# Exploring side-chain swaps in a minibinder for a plant kinase

The binder covered a mostly helical surface, with hydrophobic side chains bordered by charged ones, on a non-specific serine/threonine protein kinase from flowering plants (Mesangiospermae). The target sequence may represent just one domain.

Target: MQALLKLVADCSVVALNPSRKDSINDSPLKIALFSLAKMCAHPPCRQCLRSSELFPVIGRLRQSPEPTIANYASVIISKTSEA

Starting 94-residue minibinder: NNEEEEDEIIREMLIELILELLEELFEDISEEDLEELLRFLREMSIRELIRLYRALYSAFIEFIAEQRRRRARLAAFAARVDSKSSRAARRKHQ

Computed backbone of the complex, before any changes:
Amino acid sequence: MQALLKLVADCSVVALNPSRKDSINDSPLKIALFSLAKMCAHPPCRQCLRSSELFPVIGRLRQSPEPTIANYASVIISKTSEA
Amino acid sequence: NNEEEEDEIIREMLIELILELLEELFEDISEEDLEELLRFLREMSIRELIRLYRALYSAFIEFIAEQRRRRARLAAFAARVDSKSSRAARRKHQ
């Protein structure tokens, strides 16, 4: 969980930079977010995500201009808001 | 070019390992999801693929260990409840 969140956080610095180059590859971020979204099916994973200091990054990624990133981030936020 | 061909073999091996790991972690990955994931993976460098694999494997180990520990606690609790219920039922019949 933490290693995936760290990867997301590191990639998000570039992904959320409005001055970023168009050639920068977001594929690692997309796969990591997909994986986290799938892991949110499990209550222990949701709880782990909510408690991490890196979790707020996922909320910020909902503002990404890349639809795949924004959609995965929204799914994670929605699932982690469930009981 | 041997170096370029070897790199492509390594990339394909890493991509297969990552997909296998994802399918083991997540029972509900659709064919559409796999096709999209493959497109993403093919855009990644060997260095990025290695980092992603390590991150996914670490999550797999952490998740499986936690689920096993949780299942063992629930099974032990359920056995205690069933044992107490059986003793109580036997006392009622005596």
């Amino acid at each position: 969980m933490q290693a995936l969140l760290k990867l997301v956080a590191d990639c998000s610095v570039v992904a959320l930079n409005p001055s970023r180059k168009d050639s920068i590859n977001d594929s690692p971020l997309k796969i990591a977010l997909f994986s986290l979204a799938k892991m949110c099916a499990h209550p222990p994973c949701r709880q782990c995500l909510r408690s991490s200091e890196l979790f707020p990054v996922i909320g910020r990624l909902r503002q990404s201009p890349e639809p795949t990133i924004a959609n995965y981030a929204s799914v994670i936020i929605s699932k982690t808001s469930e009981a | 070019n041997n170096e370029e061909e070897e790199d492509e073999i390594i990339r394909e091996m890493l991509i297969e390992l990552i997909l296998e790991l994802l399918e083991e972690l997540f029972e509900d990955i659709s064919e559409e999801d796999l096709e999209e994931l493959l497109r993403f993976l093919r855009e990644m460098s060997i260095r990025e693929l290695i980092r992603l694999y390590r991150a996914l494997y670490s999550a797999f180990i952490e998740f499986i260990a936690e689920q096993r520990r949780r299942r063992a606690r629930l099974a032990a609790f359920a056995a205690r409840v069933d044992s107490k219920s059986s003793r109580a039922a036997r006392r009622k019949h005596q």

All structures and binding effects here were computed rather than measured, and may be mistaken.

The binder's second helix lay across target S27, K30, I31 and F34, while its third ran from target D10, L7 and L4 toward M39 and H42. Each variant was made from the best design so far, called the reference, and compared with it. Swaps always refer to binder residues.

## F63→M and E66→M

This pair was predicted to strengthen binding. In the third helix, M63 kept phenylalanine's contacts with target H42 and C45 and added M39. E66 had made no steady contact, whereas M66 lay against target P44 and C48. Flexible, nonpolar methionines plausibly suited this patch, though neither was tested alone. Both entered the reference.

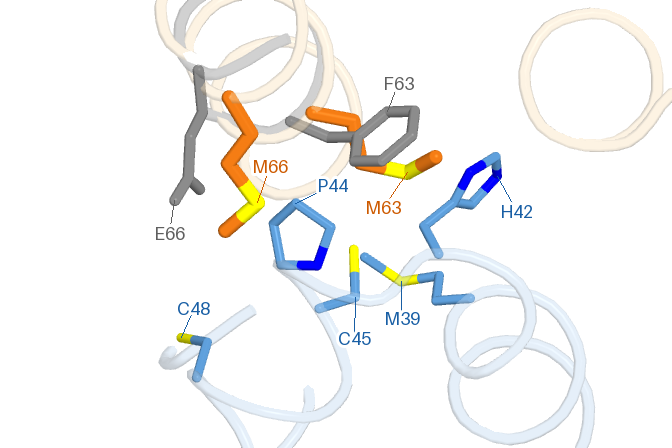
F63→M and E66→M near target M39, H42, P44, C45 and C48, with old side chains gray, new ones orange and target residues blue. Dashes in these pictures mark polar contacts in a single prediction; the text follows the consensus of the predictions, so the two can differ.

## E43→S, M44→A and R51→Y

The modelled interaction got weaker. S43 kept its hydrogen bonds to target N25 and S27, but alanine in the following loop lost most of methionine's packing on target S27 and P28. In the third helix, Y51 still touched target L7 but traded a salt bridge to D10 for a hydrogen bond. Either change might have contributed, and the reference stood.

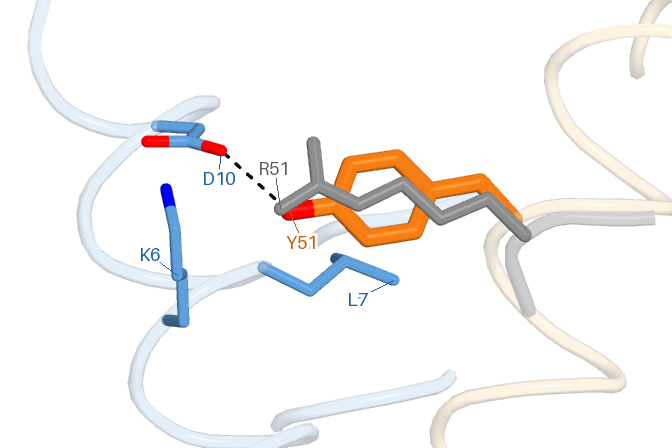
R51→Y beside target K6, L7 and D10.

## F26→L, L37→E and A55→L

This variant was expected to be a much weaker binder and was dropped. It had no reliable modelled position on the target. In the reference, loop residue F26 covered target S35, K38 and M39, L37 rested on I31 and F34, and A55 sat against A3 and L4. Lost aromatic surface, a charge amid hydrophobic packing or crowding could each have been responsible.

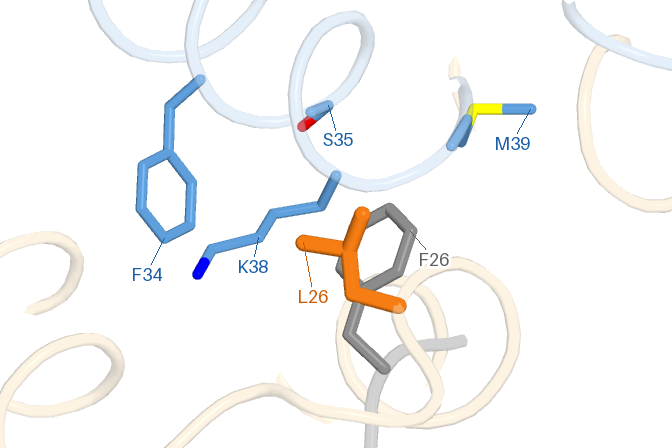
F26→L beside target F34, S35, K38 and M39.

## R51→Y, S58→P and E62→D

These third-helix swaps were predicted to weaken binding and were not kept. Y51 again replaced the salt bridge to target D10 with a hydrogen bond. The shorter D62 lost glutamate's hydrogen bond to the backbone of target M1. Position 58 only grazed target A3 either way, but proline may have distorted the helix, since binder A59 and M66 also lost contacts.

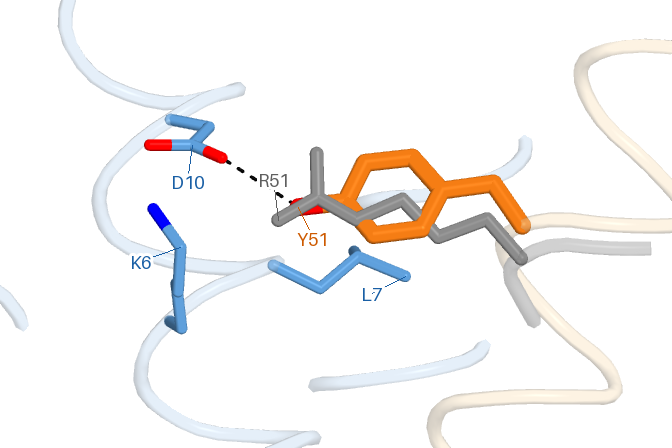
R51→Y with target K6, L7 and D10.

## D28→Q and L56→R

The modelled interaction became far weaker, leaving the reference unchanged. No trustworthy complex emerged. Loop residue D28 had formed a salt bridge with target K38, which neutral glutamine could not supply. L56 had nestled against target L4, probably a poor environment for a long, charged arginine.

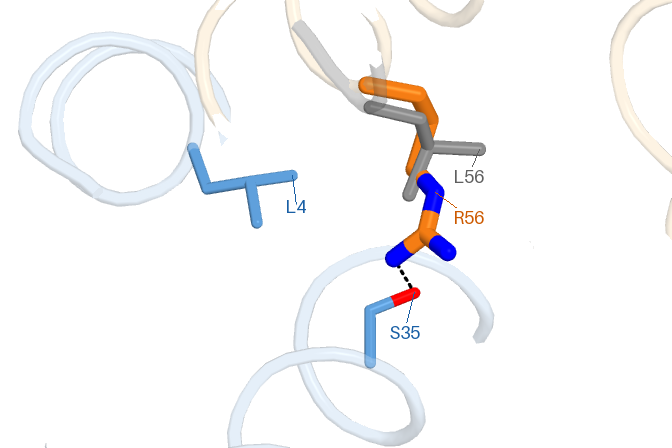
L56→R near target L4 and S35.

## R51→K and L52→V

Predicted binding was essentially unchanged, and the reference stayed. K51 lost the salt bridge to target D10 and only brushed L7, while V52 touched target P28 instead of I31. The salt bridge therefore looked dispensable here, so its loss alone was an unconvincing explanation for the tyrosine variants.

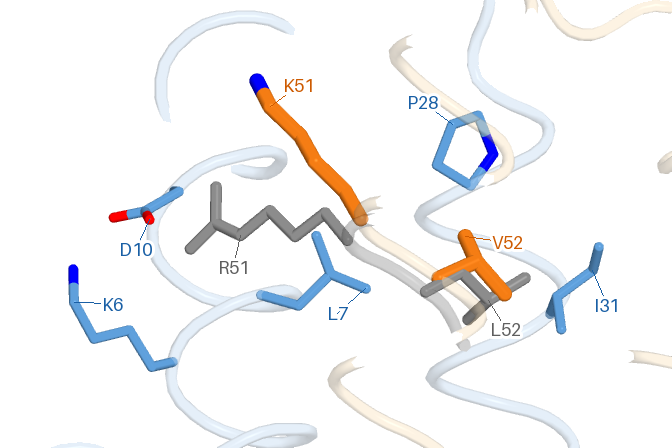
L52→V and R51→K among target K6, L7, D10, P28 and I31.

## I29→M and E36→M

This variant was expected to bind about as well as the reference and was not adopted. Loop residue 29 stayed against target F34. M36, in the second helix, joined it there, whereas glutamate had only skimmed target T68 and Y72. Extra packing around that ring brought no evident benefit.

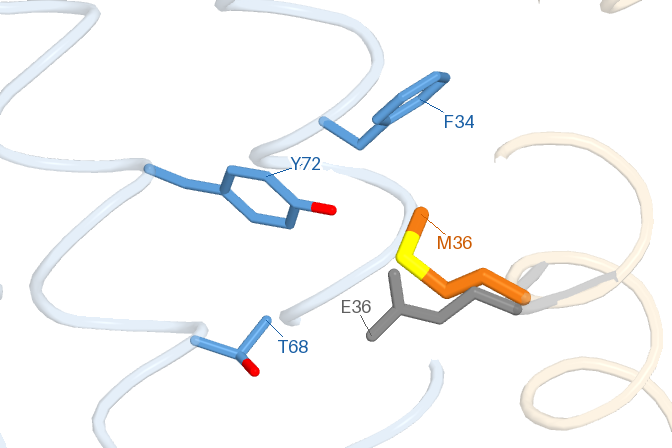
E36→M near target F34, T68 and Y72.

## F40→R and E48→F

A large weakening of binding was predicted, and both swaps were discarded. In the second helix, F40 had lain on target S27, K30 and I31, with a backbone hydrogen bond to S27. Arginine lost the S27 contacts and brought positive charge close to K30, suggesting repulsion. F48 kept target P28 and added L7, but binder E43, A59 and E62 lost contacts elsewhere.

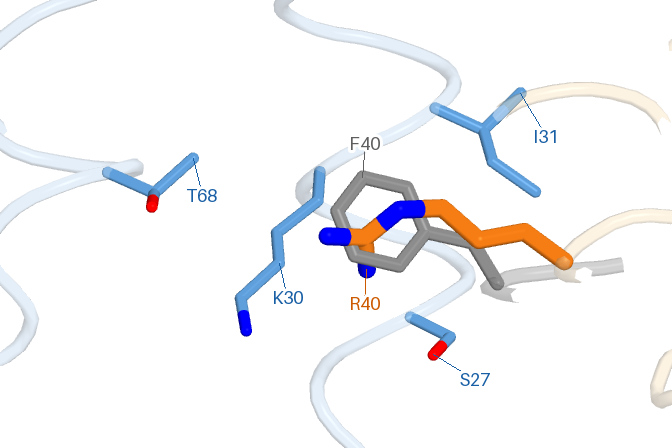
F40→R beside target S27, K30, I31 and T68.

## A55→E and E62→R

Here the modelled interaction got much weaker, so the reference held. The binder could not be placed with confidence. Glutamate put bulk and charge where alanine had fitted against target A3 and L4, and arginine removed the carboxylate that had bonded to target M1's backbone. Both variants that enlarged A55 fared badly, hinting at limited room, although both carried other swaps.

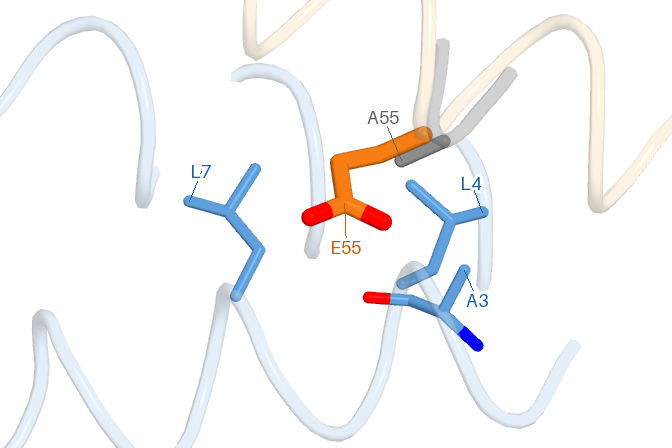
A55→E near target A3, L4 and L7.

## F40→W and L56→K

This pair was expected to give a far weaker binder and was set aside. Its placement was too uncertain to read contacts from. Tryptophan may have crowded target S27, K30 and I31, while lysine, like arginine earlier, replaced the leucine against target L4 with a positive charge.

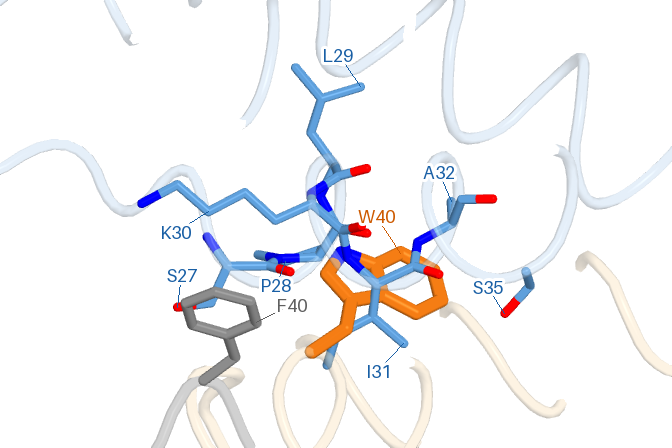
F40→W, laid onto the earlier design's pose, near target S27, K30 and I31.

## R51→Y, A59→L and M66→F

Binding was predicted to weaken, and none of these swaps was retained. Y51 once more hydrogen-bonded to target D10. L59 kept target M39 but exchanged L4 for M1, and F66 kept P44 but lost C48. Binder L56 and M63 also lost contacts with target L4 and H42, respectively, so the added bulk may have unseated the helix. Y51 was common to three weaker variants but was never isolated.

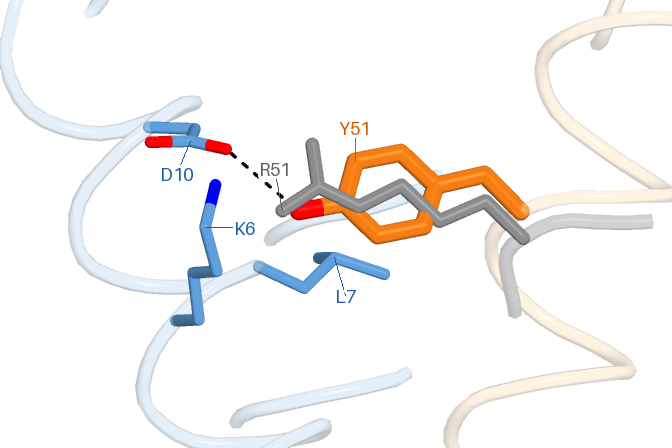
R51→Y next to target K6, L7 and D10.

## F40→N and S58→M

The modelled interaction stayed about level, as did the reference. N40 gave up packing on target K30 but kept S27 and I31 and added a hydrogen bond to S27. M58 made no lasting contact where serine had grazed target A3. Position 40 apparently did not need an aromatic ring.

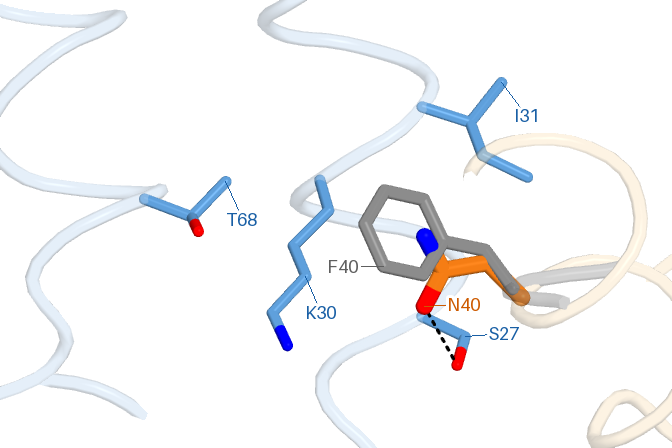
F40→N beside target S27, K30, I31 and T68.

## I29→L and Q67→I

This variant was expected to be a stronger binder and became the reference. L29 lay on target F34, as isoleucine had. Q67 had no steady partner, but I67 reached target H42, and nearby binder R70 gained contact with target P44. Extended packing along the third helix was a plausible cause, though the swaps were not separated.

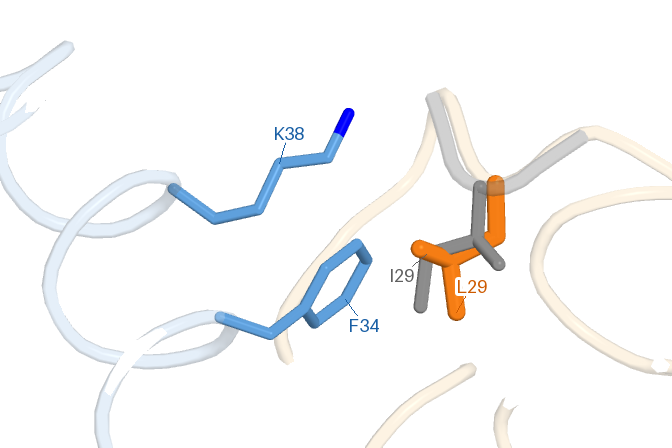
I29→L beside target F34 and K38.

## L25→M, F40→E and R90→L

These swaps were predicted to strengthen binding, and all were carried forward. E40 kept the backbone hydrogen bond to target S27 and the packing on S27 and I31. It added another hydrogen bond to S27, as binder E43 lost its own, and a salt bridge to target K30.

M25, in the first helix, only brushed target M39, and position 90 had no steady contact before or after. Charge pairing was thus the likeliest explanation, consistent with the arginine and asparagine variants, although E40 was never tested alone.

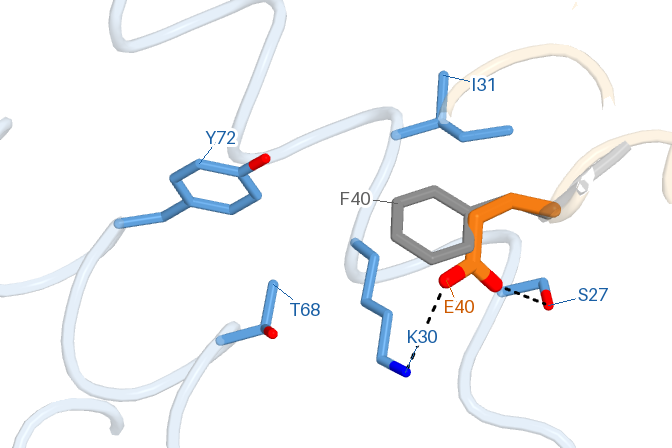
F40→E among target S27, K30, I31, T68 and Y72.

## E43→K, R70→F and H93→M

Little changed in the predicted binding, and the reference remained. K43 preserved the hydrogen bond to target N25, which used the binder's backbone and so could survive a charge reversal. F70 covered target P43 and P44 as arginine had, and position 93 stayed unengaged.

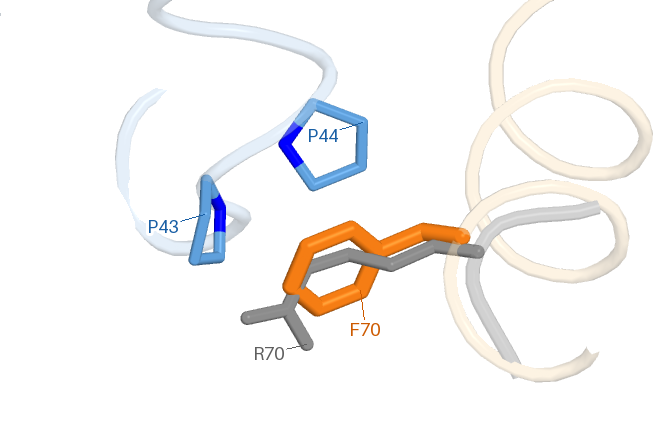
R70→F beside target P43 and P44.

## D33→E and H93→M

The modelled interaction was neither clearly stronger nor weaker, so the pair was not kept. In the second helix, E33 still touched target F34 and gained a salt bridge to K38, but binder D28 lost its own. The lysine seemed simply to have changed partners. M93 again found no steady contact.

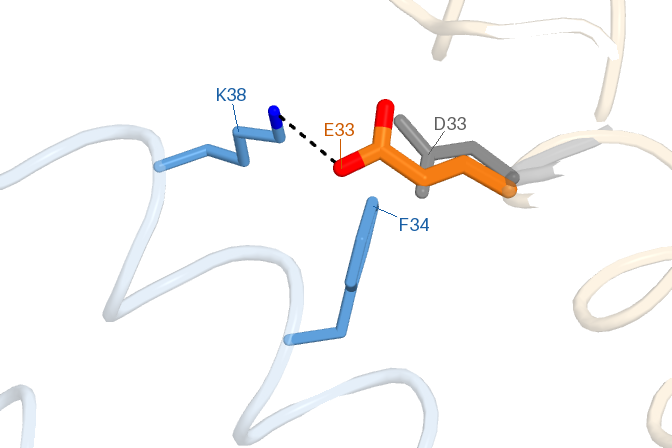
D33→E beside target F34 and K38.

## The final design and what the predictions favored

The best design carried L25→M, I29→L, F40→E, F63→M, E66→M, Q67→I and R90→L. It was expected to be a much stronger binder than the starting design, with a confidently modelled interface.

Final design: NNEEEEDEIIREMLIELILELLEEMFEDLSEEDLEELLRELREMSIRELIRLYRALYSAFIEMIAMIRRRRARLAAFAARVDSKSSRAALRKHQ

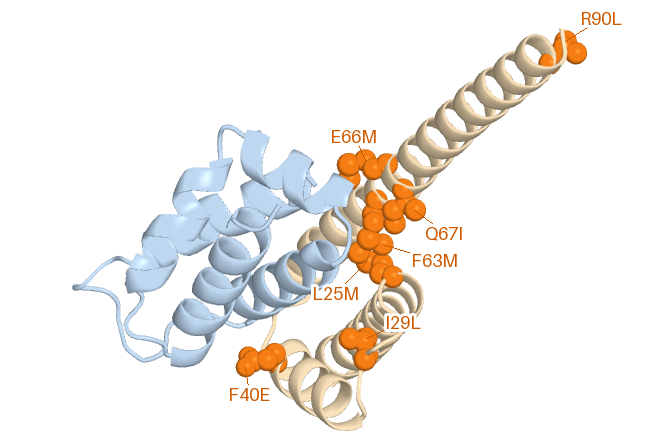
The final complex, with the target pale blue, the binder pale orange and side chains that differ from the start as orange spheres.

Because swaps always came in groups, preferences at single positions remained inferences. The predictions favored keeping a hydrophobic core: binder F26 on target M39, L29 and L37 around F34, M44 on P28, and L56 on L4, with small alanines at 55 and 59. They also favored extending it with methionines at 63 and 66 and isoleucine at 67, over the target stretch from M39 to C48.

Around that core, they favored glutamate at binder position 40 facing target K30, an acid near target K38, and E62 reaching the backbone of target M1. Binder positions 43 and 70 appeared tolerant. The choices to avoid were those recurring or prominent in variants predicted to be weaker: charge at 37, 55 or 56, arginine or tryptophan at 40, tyrosine at 51, extra bulk at 55 or 59, and proline within the third helix.